# Designing a minibinder against a mitochondrial import translocase subunit

The target is a mitochondrial import inner membrane translocase subunit from Adineta ricciae.

Target sequence: MSLEPGKLDVSQRRQIMTTVQQQLAIQMAQELLQKLSDKCFKACVPKPGGTLSSSEQKCIGQCSDRYMEAWNIVSRAYGERIKREQQRQ

Starting minibinder: PSSEEEMKEKFLFALLEYLIRKAIELMAEEEGDEEFVEDFEKDAPEFAKFFLKFVKGEGPSIEEFVKKFGKNKKGKARRLFLFFFLFL

Co-folded model of the target and the binder:
Amino acid sequence: MSLEPGKLDVSQRRQIMTTVQQQLAIQMAQELLQKLSDKCFKACVPKPGGTLSSSEQKCIGQCSDRYMEAWNIVSRAYGERIKREQQRQ
Amino acid sequence: PSSEEEMKEKFLFALLEYLIRKAIELMAEEEGDEEFVEDFEKDAPEFAKFFLKFVKGEGPSIEEFVKKFGKNKKGKARRLFLFFFLFL
Repeated sequence: MSLEPGKLDVSQRRQIMTTVQQQLAIQMAQELLQKLSDKCFKACVPKPGGTLSSSEQKCIGQCSDRYMEAWNIVSRAYGERIKREQQRQ
Repeated sequence: PSSEEEMKEKFLFALLEYLIRKAIELMAEEEGDEEFVEDFEKDAPEFAKFFLKFVKGEGPSIEEFVKKFGKNKKGKARRLFLFFFLFL
């Protein structure tokens, strides 16, 4: 058999490519979440060691909202680009 | 001596819960698709468990996640890539 395990039909190749793209997106999201957590923890919890107060939990939301707003803009633009590529194909 | 690390973990849990809830709200507002929102809301606890474990380095592989959540109960492909865009 001369075919490698990676020699798949078009449909199977498309499924594998989608899975790899999702893996990369999740790994990048994990890195962004770690950075976001570090920045917001430092800004919101100046004295760690107790439970999270109501004001600290509110700070999480405010800090996260700034990052999510920028993320939303990028995600929306990327989603529109994906729709155009699907319509061309 | 480890109370700071406990606080960091509690902070991470609170942050992840906030982000997941916010992502669902934003997708519901932009899509306006009731079926899409219900589909995500049904799986939201599992998404939260996955991301909590994944950030801690304990979660299932990406392949296992896509196998389990890549299609809904009716076998239609889910819009998982929209969810990942929120985290990318």

All structures and changes in binding described here come from computation, and none has been checked by experiment.

1. Leu26Gly, Ile62Leu and Leu86Ala leave predicted binding about level, so the starting sequence remains the working design. Glycine gives up the binder's contact with target Asn72, Leu62 keeps target Ile26 but loses Gln23, and position 86 only grazes the target either way. These contacts seem dispensable, though a new hydrogen bond from binder Lys10 to the target's Gly50 backbone may offset their loss.

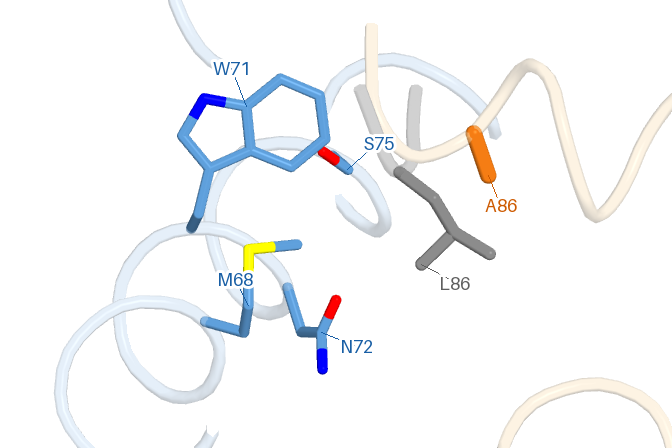
Leu86Ala near target Trp71 and Ser75, with the old side chain gray, the new one orange and target residues blue. Here and below, any dashes link polar atoms that lie close in one sampled model; the text goes by what most predictions agree on, which may be fewer bonds.

2. Phe11Gly, Tyr18Trp and Leu88Ala come out behind in the prediction and are dropped. The variant cannot be placed reliably on the target, so only the old contacts offer clues. Phe11, in the binder's first helix, fills a largely hydrophobic pocket formed by target Ser37, Cys40, Phe41, Cys44, Val45 and Ile60, which glycine would leave empty.

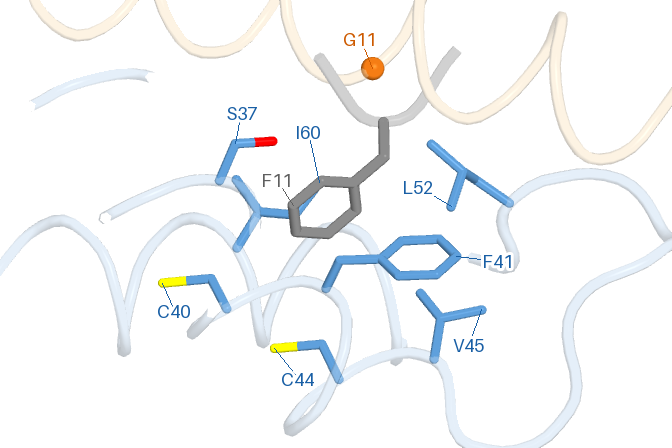
Phe11Gly, laid onto the earlier design's pose, beside target Cys40, Phe41, Val45 and Ile60.

3. With Phe11Leu, Ala14Val and Phe87Ile, the binder is less likely to bind, by the model, and the working design stands. Its position on the target is again uncertain. Leucine is hydrophobic but may underfill the pocket, while isoleucine removes the ring that rested against target Leu33 and Trp71.

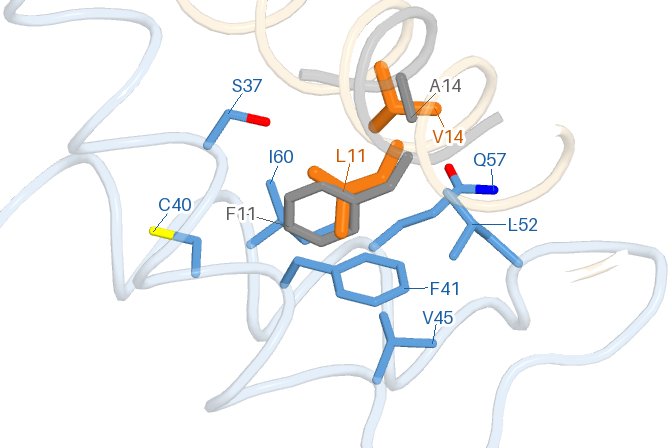
Phe11Leu and Ala14Val near target Phe41, Leu52 and Ile60.

4. Met7Ile, Leu15Phe and Leu88His are computed to be unfavorable and are discarded. No dependable arrangement emerges. Binder Met7 lay against target Phe41, Pro48, Thr51 and Leu52, and binder Leu15 against target Leu36, Ser37 and Ile60. A branch near the backbone at 7, or a rigid ring at 15, could disturb that fit.

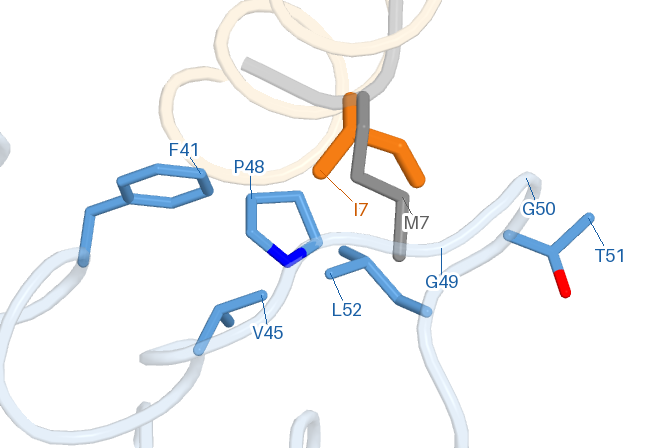
Met7Ile beside target Phe41, Pro48, Thr51 and Leu52.

5. Phe11Tyr, Leu12Gln and Glu30Trp give what is expected to be a weaker binder, and none is kept. The docking is unresolved, but tyrosine would bring a hydroxyl into the greasy pocket, and tryptophan cannot preserve binder Glu30's salt bridge to target Arg76.

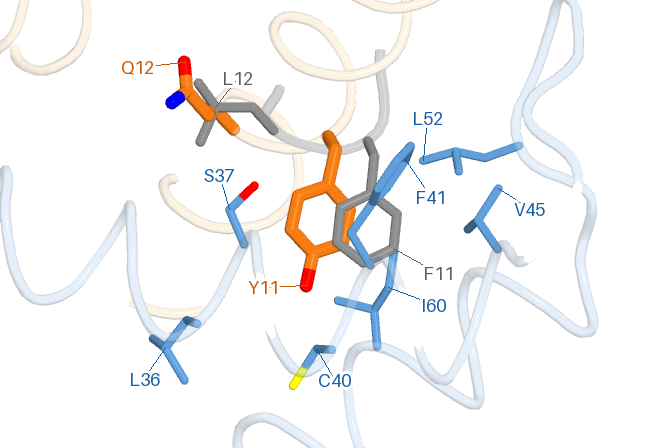
Phe11Tyr and Leu12Gln near target Leu36, Ser37 and Phe41.

6. Phe11Met and Phe85Ser are predicted to destabilize the complex, so both are set aside. Without a trustworthy structure, two explanations remain open: flexible methionine may replace a flat ring poorly, and serine removes the fourth helix's hydrophobic contact with target Tyr78.

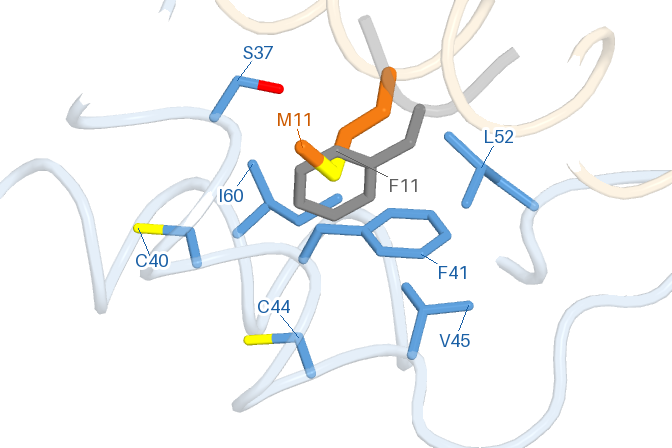
Phe11Met among target Cys40, Phe41, Cys44 and Ile60.

7. Ala14Pro, Phe50Asn and Leu80Ile fall behind in the prediction and go no further. The complex is poorly defined, although Ala14 only brushed target Leu52 and Ile60 and the other two had no consistent target contact. The damage may be to the binder's fold, since proline breaks backbone hydrogen bonding within the first helix.

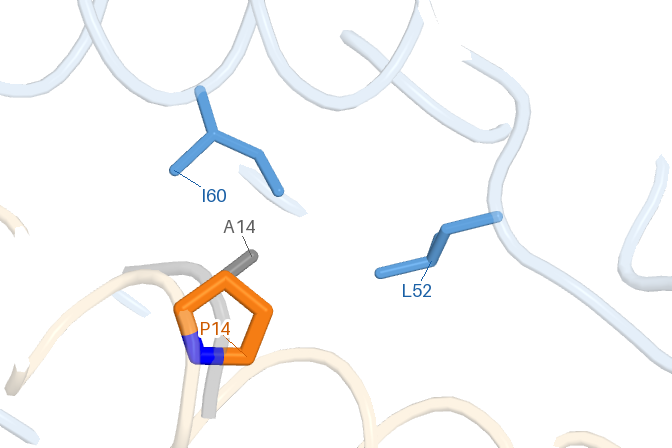
Ala14Pro near target Leu52 and Ile60.

8. Tyr18His and Phe87Asn come out ahead in the prediction, and this variant becomes the working design. The smaller histidine keeps tyrosine's hydrogen bond to target Asp65 and its contact with Gly61. Asn87 lets go of target Leu33 and only skims Trp71, while binder Phe81 and Phe85 gain contacts with target Ile26 and Ala29. The fourth helix may sit better, and the gain comes despite losing the salt bridge to target Arg76.

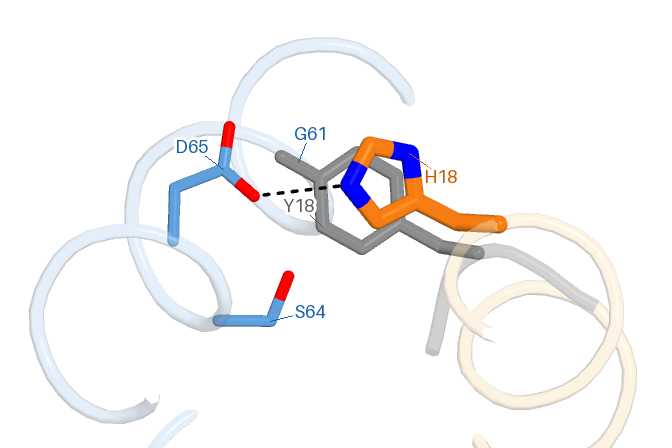
Tyr18His beside target Gly61, Ser64 and Asp65.

9. For Glu4Lys, Lys8Arg and Phe11Trp, the computed effect is unfavorable, leaving variant 8 in place. No clear binding mode is found. Binder positions 4 and 8 both touched target Phe41, and tryptophan may be too large for the adjacent pocket. Every replacement of Phe11 so far has fared poorly, though always alongside other mutations.

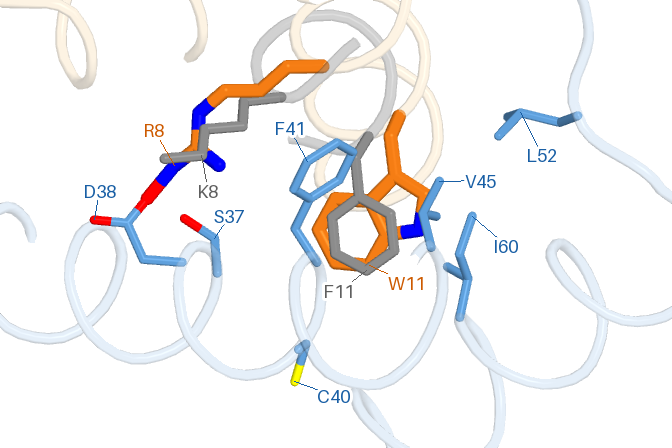
Phe11Trp and Lys8Arg near target Asp38, Phe41 and Ile60.

10. Phe54Leu, Pro60Lys and Leu82Glu are predicted to stabilize the complex and enter the working design. Leu54, in the binder's second helix, retains the backbone hydrogen bond to target Gln30 and now also nestles against that residue. Glu82 largely withdraws from target Gln22, and binder loop position 60 still has no lasting target contact. These small shifts do not clearly explain the gain.

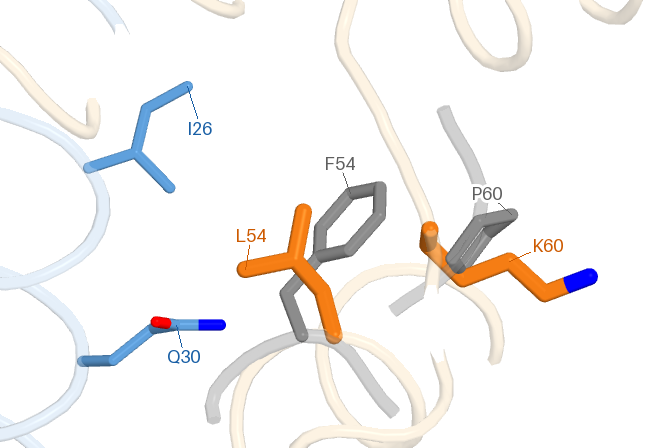
Phe54Leu and Pro60Lys with target Ile26 and Gln30.

11. Leu15Pro, Ile62Phe and Asn87Tyr make binding far less likely, by the model, and are rejected. The binder finds no settled placement. Its positions 62 and 87 touched the target only lightly, so proline is the natural suspect: it would distort the first helix and remove leucine's contacts with target Leu36, Ser37 and Ile60.

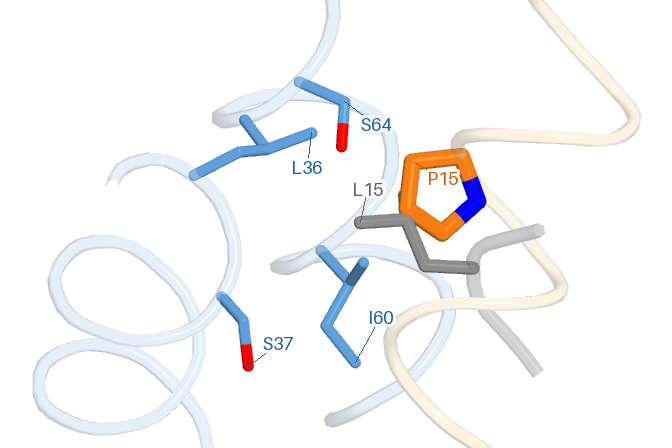
Leu15Pro near target Leu36, Ser37 and Ile60.

12. Leu15Tyr, Leu16Trp and His18Arg are expected to give a much weaker binder, so variant 10 stays. The modelled complex is too uncertain to read. All three enlarge side chains on the first helix and may crowd the target. Arginine could in principle pair with target Asp65, but may be too long to take histidine's place.

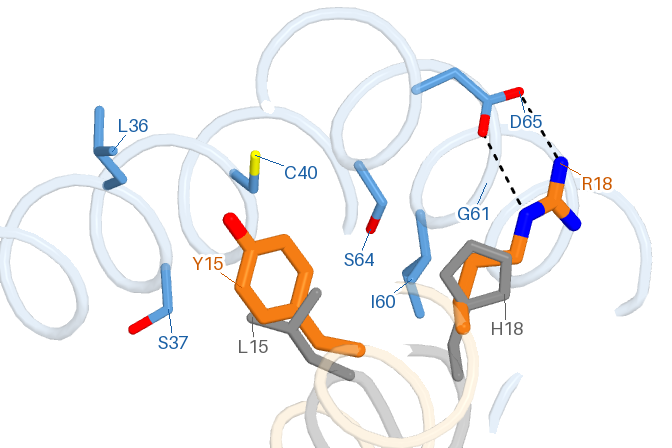
Leu15Tyr and His18Arg near target Leu36, Gly61 and Asp65.

13. Met7Leu, Lys8Arg and Ala14Ile are computed to be favorable, and all three are carried forward. Leu7 holds target Phe41, Thr51 and Leu52, exchanging Gly50 for Pro48. Arg8 stays against target Phe41 and adds a salt bridge to Asp38. Ile14 reaches target Gln57 and Ile60, apparently filling space that alanine left open. Any could contribute, and Arg8's presence here suggests that its companions caused variant 9's setback.

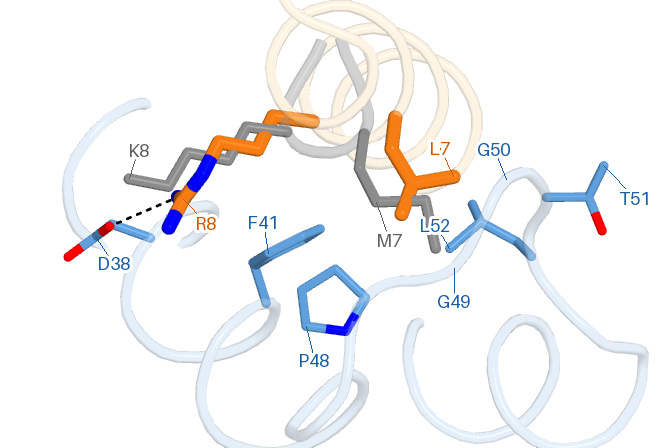
Met7Leu and Lys8Arg beside target Asp38, Phe41, Pro48 and Leu52.

14. Arg8Phe, Leu16Asn and Leu88Gln come out far behind in the prediction and are not adopted. Phe8 still meets target Phe41 but cannot form the salt bridge. The polar replacements loosen position 16's hold on target Leu33 and remove position 88's contacts with target Ala29, Leu32 and Trp71. Binder Phe11 also loses target Cys44 and Val45, suggesting that the disturbance reaches the pocket.

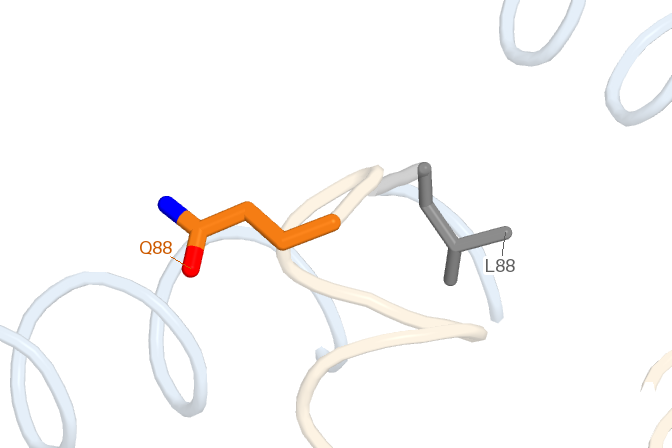
Leu88Gln, with the old binder laid onto the new pose and no target residue close enough to be drawn.

15. Leu15Ile, His18Asn and Asn87Leu are predicted to destabilize the complex severely, so variant 13 is retained. Isoleucine, the same size as leucine but differently branched, loses target Ile60 and Ser64. Asn18 no longer hydrogen bonds to target Asp65. Leu87 gains contact with target Trp71 and Val74, which apparently cannot repay the losses along the first helix.

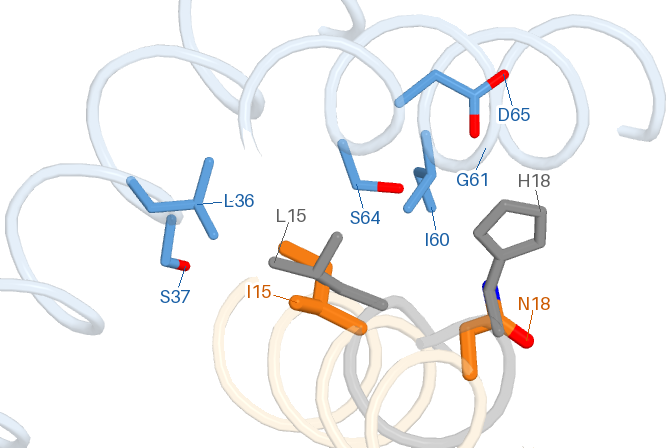
Leu15Ile and His18Asn near target Ile60, Ser64 and Asp65.

16. Glu9Asp, Lys10Arg and Arg79Lys yield what is expected to be a stronger binder, which becomes the working design. Each preserves charge. Arg10 lies against target Leu52 as lysine did, and binder positions 9 and 79 remain without regular target contacts. The contacts do not account for the improvement.

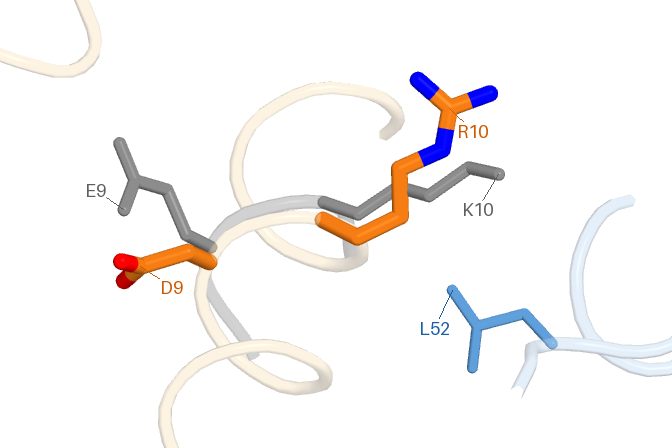
Lys10Arg and Glu9Asp with target Leu52.

Variant 16 is the best design overall, far ahead of the start in the prediction and with a confidently modelled interface. It combines the mutations of variants 8, 10, 13 and 16.

Final minibinder: PSSEEELRDRFLFILLEHLIRKAIELMAEEEGDEEFVEDFEKDAPEFAKFFLKLVKGEGKSIEEFVKKFGKNKKGKARKLFEFFFLNL

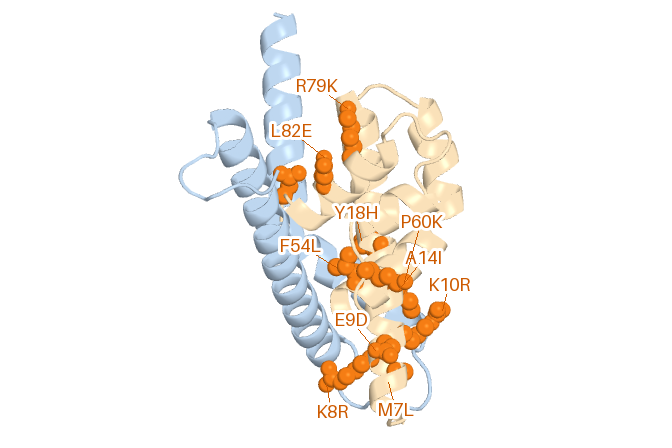
The final complex, with the target pale blue, the binder pale orange and side chains that differ from the start as orange spheres.

The predictions favor an intact first helix with closely fitted hydrophobic side chains. Binder Phe11 fills the pocket around target Cys40, Phe41 and Ile60, flanked by Leu7, Ile14 and Leu15. At the edges, the favored designs place a positive charge at binder position 8 for target Asp38 and a compact hydrogen-bonding ring, histidine, at 18 for target Asp65. Binder Leu16, Val55, Phe84, Phe85 and Leu88 cover target Leu33, while binder positions 54 and 55 make backbone hydrogen bonds to target Gln30 and Gln34. Position 87 can be polar, with the final asparagine hydrogen bonding to target Arg76.

The predictions argue against replacing Phe11 or Leu15, putting proline in the first helix, removing the partners of target Asp38 and Asp65, or making binder positions 16 and 88 polar. Because every variant combines mutations, these preferences are inferences from patterns, and no single mutation's effect is isolated.